# Mutations in a nanobody designed against Mini-ribonuclease 3

The target is Mini-ribonuclease 3 from a Clostridiales bacterium.

Target sequence: MKEYSPLELAFLGDAIHTLFVREYVLENFNKPMNEIHRICSHYCSATHQSEVLANLTLTDDEAEIVRRARNAKAKHTAKNAEVKDYKFATAFEALIAYLSLNGKEERLQEVLHLSVK

Starting nanobody, numbered sequentially along the chain: QVQLQESGGGLVQPGGSLRLSCAASGFTFLLMYFRWYRQAPGEEREFVAFITPLFGVTNYADSVKGRFTISRDNGKNTLYLQMNSLKPEDTAVYFCVAYRSPGRQSWGQGTQVTVSS

The two are predicted to dock like this:
């Protein structure tokens, strides 16, 4: 299996989390599409992903992936608070892809559902 | 409201093969994961195999590893279990299970597999 960098993991994880959120919102909300987009944007926001990650208890292997993704080089274009959320969101997305690629199915479902709690 | 219908069971001699199918209908999720379980008379249901939705990571019970192959056809919304080198010990009702979220599982009705000379 190809070894992905932390940013490549986050790239994949962004798509996985977005797909989960979209399916969740369509199943649980009977709303016009503009409202569906708004709700999805909330759950997928860097601020929200950062909050989800901050409240997780991580195993040793999860913590290592999160640490690597938080420390990956990225362009710095925002205030420090926004940079923190961006880095934590990147780490959250990398964690999602890590769990998916390693078949951690029960843990993945736990984390995904916490992200829409 | 996902509904699962297993098929493909039957009577087969030791060493023979069967292919079980599980058709999913109703409302389904792209991130839904599937498992096969089996239950022999008087015994608890036992895990057989799972497959993850995106990367196709598989896992098998030790008793079936190397003989059974789980797969999924995204186009047909159908899960398969190819069973080769069947033994009398594989005699059971086989169930397909879909996991939508923590605590929410959908079970099929089951299909009987009987391995006997």
């Amino acid at each position: 299996m190809k070894e992905y960098s932390p940013l490549e993991l986050a790239f994949l994880g962004d798509a996985i989390h977005t797909l989960f959120v979209r399916e969740y919102v369509l199943e649980n909300f009977n709303k016009p599409m503009n409202e569906i987009h708004r709700i999805c944007s909330h759950y997928c926001s860097a601020t929200h992903q950062s909050e989800v990650l901050a409240n997780l208890t991580l195993t040793d292997d999860e913590a290592e992936i999160v640490r690597r993704a938080r420390n990956a080089k990225a362009k710095h274009t925002a205030k420090n608070a926004e940079v923190k959320d961006y880095k934590f969101a990147t780490a959250f997305e990398a964690l999602i892809a890590y769990l998916s690629l390693n078949g951690k199915e029960e843990r993945l479902q736990e984390v995904l559902h916490l992200s829409v709690k | 409201q996902v509904q699962l219908q297993e098929s493909g069971g039957g009577l087969v001699q030791p060493g023979g093969s069967l292919r079980l199918s599980c058709a999913a209908s109703g409302f389904t999720f792209l991130l839904m994961y599937f498992r096969w379980y089996r239950q022999a008379p008087g015994e608890e249901r036992e895990f057989v195999a799972f497959i993850t939705p995106l990367f196709g990571v598989t896992n098998y019970a030790d008793s079936v590893k190397g003989r059974f192959t789980i797969s999924r056809d995204n186009g047909k919304n159908t899960l398969y279990l190819q069973m080769n080198s069947l033994k009398p010990e594989d005699t059971a009702v086989y169930f397909c299970v879909a996991y939508r979220s923590p605590g929410r599982q959908s079970w099929g009705q089951g299909t009987q597999v009987t391995v006997s000379s």

None of these binders has been made or assayed, so all structures and effects on binding are predictions.

## F to P at position 27, F to Y at 29, R to K at 100

In the binder's CDR1, F27 lies against target E27, and F29 against target E23 and E27. R100, in CDR3, forms a salt bridge with the same E27.

The mutant is a better predicted binder and becomes the template, the design that receives subsequent mutations. Y29 keeps the ring's packing and adds a hydrogen bond to target E27. P27 makes no lasting contact, and K100 only brushes target Q109 and H113. The tyrosine hydroxyl, a natural partner for a carboxylate, plausibly contributes, although the mutations are not separated.

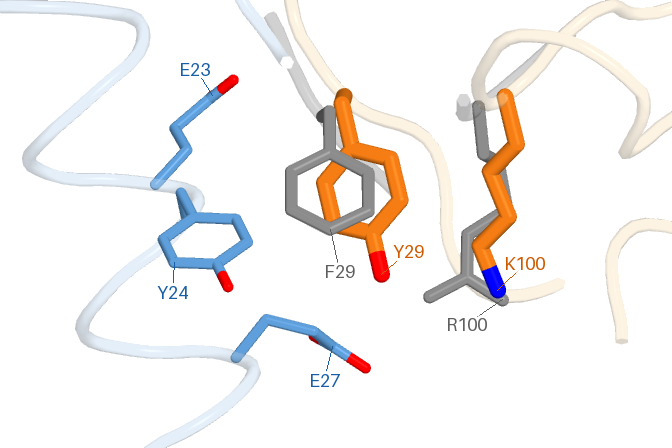
F to Y at 29 and R to K at 100 near target E23, Y24 and E27, with old side chains gray, new ones orange and target residues blue. Each close-up shows one of several predicted models, with close polar atoms joined by dashes; the text counts only contacts that most of the models share.

## Y to D at position 33, F to V at 55

Binder Y33 (CDR1) rests on target E105 and Q109, while F55 (CDR2) covers target I16, S100 and L101.

Predicted affinity falls sharply, and the template stands. No reliable complex emerges. Aspartate would bring negative charge toward a glutamate, and valine may be too short to cover the largely nonpolar patch.

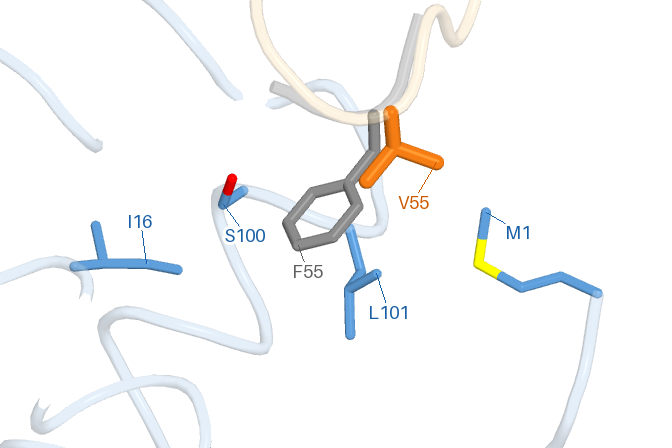
F to V at 55, overlaid on the template's pose, with target I16, S100 and L101.

## L to R at position 30, Y to R at 33, L to F at 54

Binder L30 (CDR1) contacts target L19 and E23 and hydrogen-bonds to E23 through its backbone. Y33 meets target E105 and Q109, and L54 (CDR2) meets target I16.

These mutations are predicted to weaken binding greatly and are dropped. The binder's position becomes uncertain. Arginine might seem suited to nearby glutamates, but lost nonpolar packing or crowding by the new ring could outweigh that attraction.

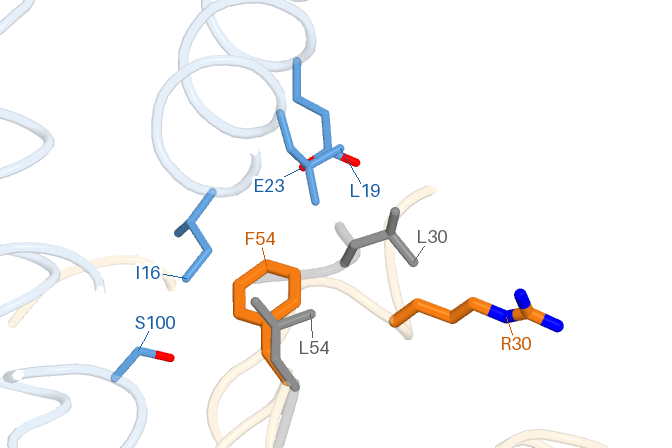
L to F at 54 and L to R at 30, overlaid on the template's pose, with target I16, L19 and E23.

## F to Y at position 55, S to T at 101

Binder F55 sits on target I16, S100 and L101, and binder S101 (CDR3) touches target H113.

Although chemically modest, the pair is expected to hurt badly and is not kept. No dependable pose remains. A hydroxyl at 55 may be hard to bury against isoleucine and leucine, though threonine's extra methyl could also interfere.

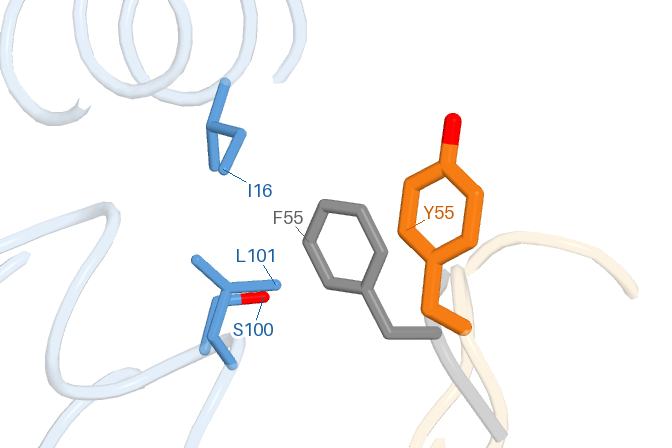
F to Y at 55, overlaid on the template's pose, with target I16, S100 and L101.

## P to S at position 53, S to G at 101, Q to E at 105

Binder P53 (CDR2) lies against target E105, and binder S101 against target H113. The binder's Q105 (CDR3) has no persistent contact.

This mutant is a poorer predicted binder, so the template is unchanged. S53 only grazes target E105, G101 scarcely reaches target Q109 and H113, and the new glutamate makes no stable contact. Thinner packing, perhaps with looser loops, may explain the decline.

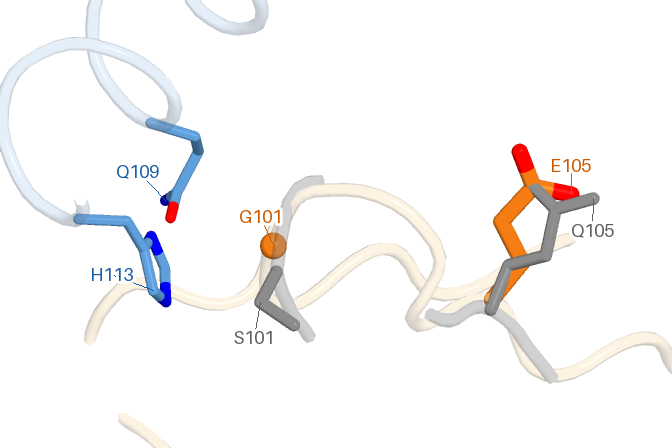
S to G at 101 and Q to E at 105, with target Q109 and H113.

## Y to F at position 29, T to N at 52

Binder Y29 packs against target E23 and E27 and hydrogen-bonds to the latter. T52 (CDR2) touches target G103, in a loop, and E105.

Predicted affinity drops steeply, and both mutations are discarded. The complex cannot be modelled with confidence. The starting design binds in the model with F29, so suspicion falls more on asparagine, whose amide may fit poorly against the target loop.

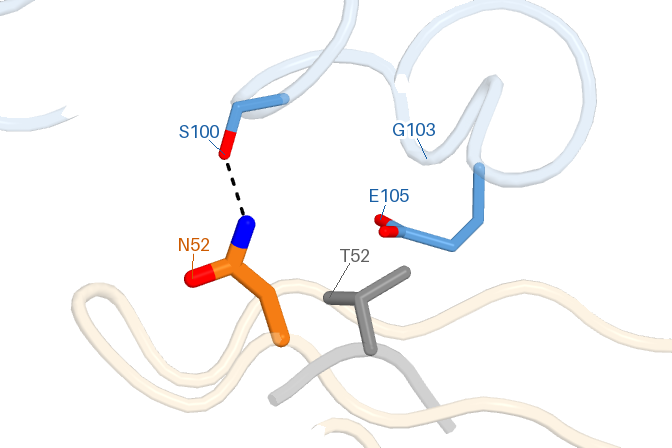
T to N at 52, with target S100, G103 and E105.

## Y to R at position 29, Y to R at 33, V to W at 57

The binder's Y29 lies on target E23 and E27, its Y33 on target E105 and Q109, and its V57 (CDR2) on target G103.

The result is a far poorer predicted binder, which is set aside. It has no trustworthy pose. Positive charge apparently fails to compensate for the lost rings, or tryptophan is too bulky for the space beside the glycine.

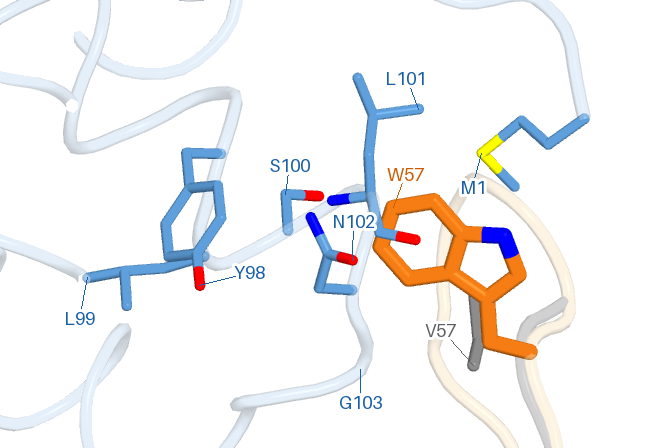
V to W at 57, overlaid on the template's pose, with target residues including L101, N102 and G103.

## Y to E at position 33, K to V at 100

Binder Y33 packs against target E105 and Q109, whereas K100 only skims target Q109 and H113.

The combination is predicted to weaken binding severely and is not adopted. No convincing complex forms. Both mutations make the binder more negative against an acidic surface, and the glutamate at 33 probably faces repulsion from target E105.

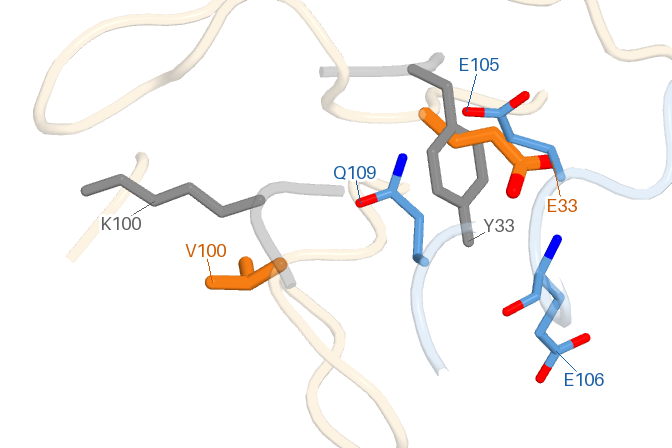
Y to E at 33 and K to V at 100, with target E105, E106 and Q109.

## F to L at position 50, T to S at 52

In the binder's CDR2, F50 makes only glancing contact with target G103, and T52 rests on target G103 and E105.

Predicted affinity rises, and this mutant becomes the template. L50 lightly touches target G103 and E105, S52 packs only against E105, and binder L31 loses its contact with target L19. These contacts do not explain the gain, though smaller side chains might let CDR2 settle more comfortably.

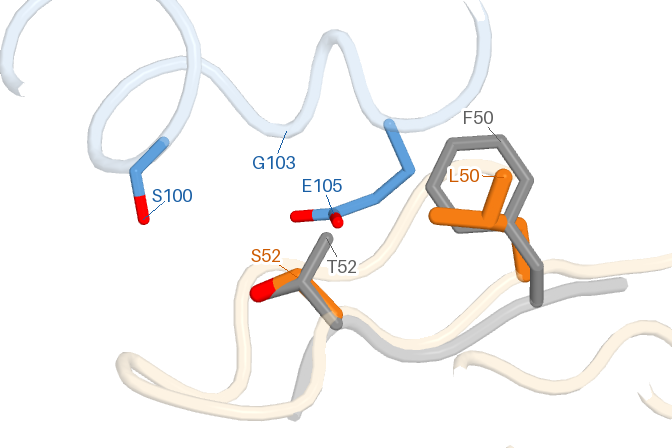
T to S at 52 and F to L at 50, with target S100, G103 and E105.

## P to F at position 27, Y to F at 29

Both mutations restore starting residues. Binder P27 has no lasting contact, while Y29 packs against target E23 and E27 and hydrogen-bonds to E27.

The reversal is expected to hurt, so P27 and Y29 stay. F29 retains the packing without the hydrogen bond, and F27 hardly reaches target E27. New contacts, from binder Y33 to target E106 and binder P102 to target E110, do not compensate. This supports a role for the tyrosine hydroxyl, although proline may also help shape CDR1.

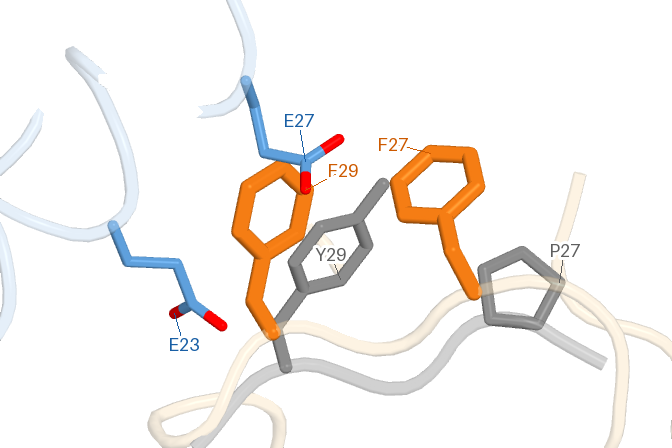
Y to F at 29 and P to F at 27, with target E23 and E27.

## S to I at position 52, L to Y at 54

Binder S52 contacts target E105, and binder L54 contacts target I16.

A large fall in predicted affinity rules this mutant out. Its placement on the target is unresolved. Both replacements add bulk, and the outcome, like those with N52 and F54, suggests that CDR2 has little room here.

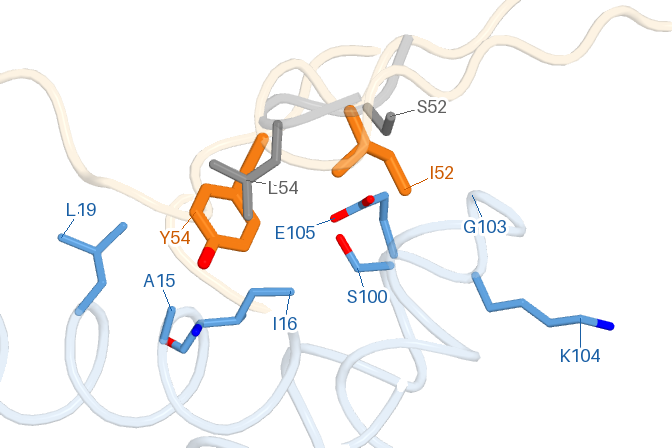
S to I at 52 and L to Y at 54, overlaid on the template's pose, with target I16, L19, G103 and E105.

## Y to H at position 29, L to Y at 54

Binder Y29 engages target E23 and E27, with its hydrogen bond to E27, and L54 leans on target I16.

This is a much poorer predicted binder, and the template is retained. The pose shifts, leaving neither H29 nor Y54 in sustained contact. Binder L30 loses its packing on target L19 and E23, and S52 leaves target E105, which gains a salt bridge with binder R35. Histidine may lack tyrosine's reach, or the ring at 54 may displace the binder.

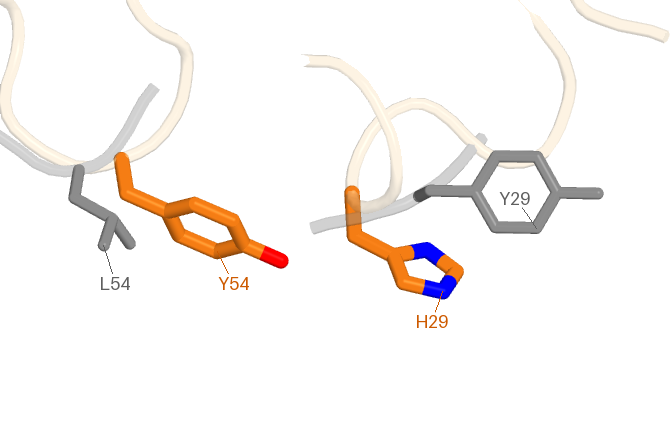
L to Y at 54 and Y to H at 29, with the template laid onto the new pose and no target residue near enough to draw.

## Y to W at position 29, Y to E at 99

Binder Y29 lies against target E23 and E27, hydrogen-bonding to the latter. Y99 (CDR3) makes a backbone hydrogen bond to target Q109.

The mutations are expected to hurt considerably and go no further. No credible pose is found. Tryptophan may not reproduce tyrosine's geometry, and although glutamate could keep a backbone bond, it adds negative charge near an acidic helix.

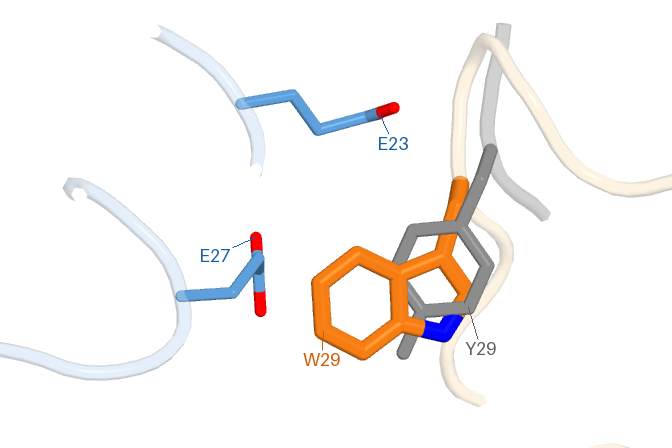
Y to W at 29, with target E23 and E27.

## Y to F at position 29, V to N at 57, K to Y at 100

Binder Y29 provides packing on target E23 and E27 and the hydrogen bond to E27. V57 touches target G103, and K100 lightly meets target Q109 and H113.

Predicted affinity falls far below that of the template, which stays. The binding mode is uncertain. Because F29 preserves a pose in other designs, the polar amide at 57 or the uncharged ring at 100 probably adds to the damage.

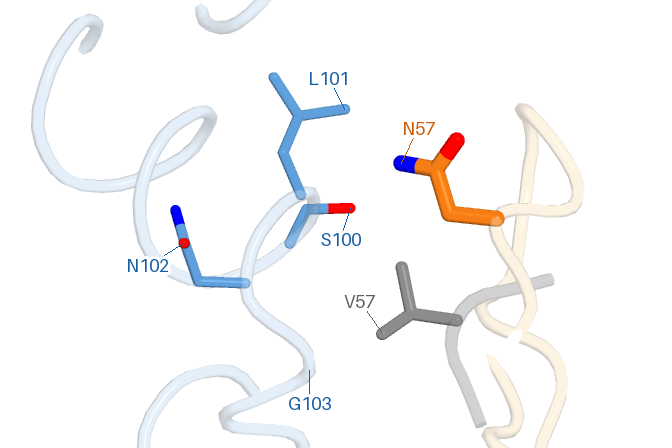
V to N at 57, with target S100, L101, N102 and G103.

## L to S at position 30, F to Y at 55

Binder L30 packs against target L19 and E23, with a backbone hydrogen bond to E23. F55 covers target I16, S100 and L101.

The pair is predicted to weaken binding markedly and is rejected. The model gives no reliable arrangement. Serine would offer little to the target's leucine, and another loss involving Y55 strengthens the suspicion that its hydroxyl is unwelcome.

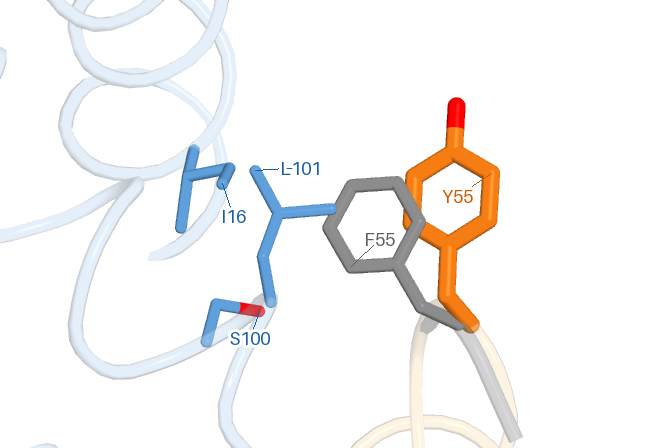
F to Y at 55, overlaid on the template's pose, with target I16, S100 and L101.

## L to E at position 30, S to N at 52

Binder L30 lies on target L19 and E23, bonding to the latter through its backbone, and S52 touches target E105.

Predicted affinity drops heavily, and neither mutation is carried forward. No well-defined complex results. Glutamate would put a charge beside a leucine and another glutamate, while asparagine may again crowd position 52.

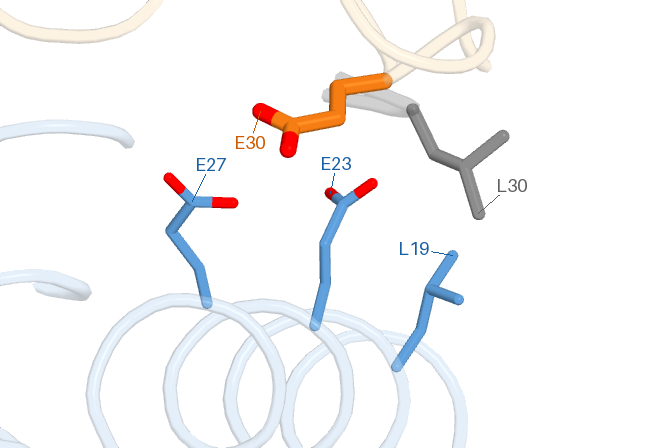
L to E at 30, overlaid on the template's pose, with target L19, E23 and E27.

## L to F at position 50, P to S at 53

Binder L50 just reaches target G103 and E105, and P53 rests against E105.

These mutations are predicted to strengthen binding, and both are kept. F50 packs against target E105, and S53 hydrogen-bonds to it through both backbone and side chain. Binder L31 regains target L19 and Y33 gains target E106, while L30's packing on target E23 and R35's salt bridge with target E106 disappear.

Unlike proline, serine offers a backbone NH and a hydroxyl to the carboxylate, which plausibly helps. The same mutation earlier formed no such bonds and accompanied a decline, so its value may depend on S52 or on leaving binder positions 101 and 105 unchanged.

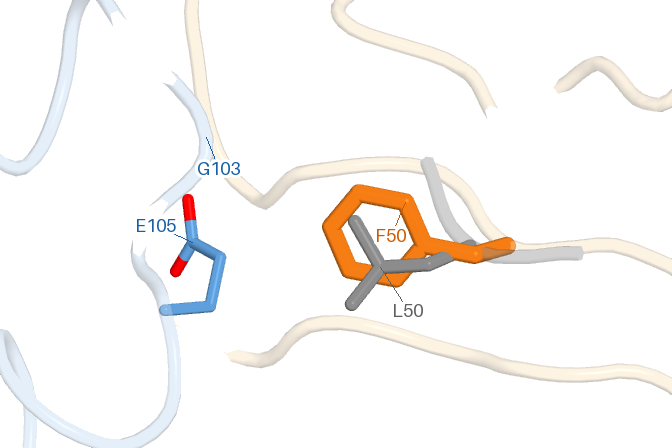
L to F at 50, with target G103 and E105.

## The resulting design

This last mutant is the best overall, a far better predicted binder than the start, with a confidently modelled interface. It carries F to P at position 27, F to Y at 29, T to S at 52, P to S at 53 and R to K at 100.

Final sequence: QVQLQESGGGLVQPGGSLRLSCAASGPTYLLMYFRWYRQAPGEEREFVAFISSLFGVTNYADSVKGRFTISRDNGKNTLYLQMNSLKPEDTAVYFCVAYKSPGRQSWGQGTQVTVSS

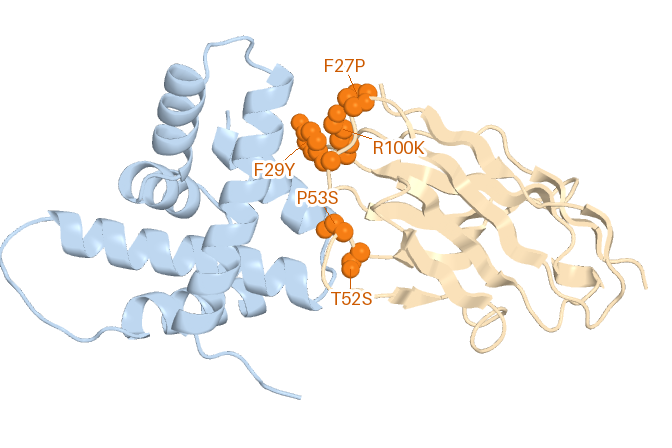
The final complex, with the target pale blue, the binder pale orange and side chains that differ from the start as orange spheres.

## What the target asks of a binder

The predictions favor nonpolar side chains over the target's hydrophobic helical surface: binder L30 and L31 on L19, L31 also on F20, L54 on I16, and F55 on I16 and L101. Compact V57 suits target N102 and G103.

At the target's glutamates, they favor rings and well-placed hydrogen-bond donors. Binder Y29 bonds to E27, which also forms a salt bridge with K100 in the final model. Binder Y33, F50 and the small serines at 52 and 53 surround target E105. In CDR3, Y99 and S101 make backbone bonds to target Q109, while S101 and P102 pack against target H113.

The predictions disfavor charge of either sign at binder positions 30 and 33, replacing Y29, F55 or V57, asparagine or isoleucine at 52, and aromatic rings at 54. Because every mutant combines mutations, these preferences are inferred from recurring patterns.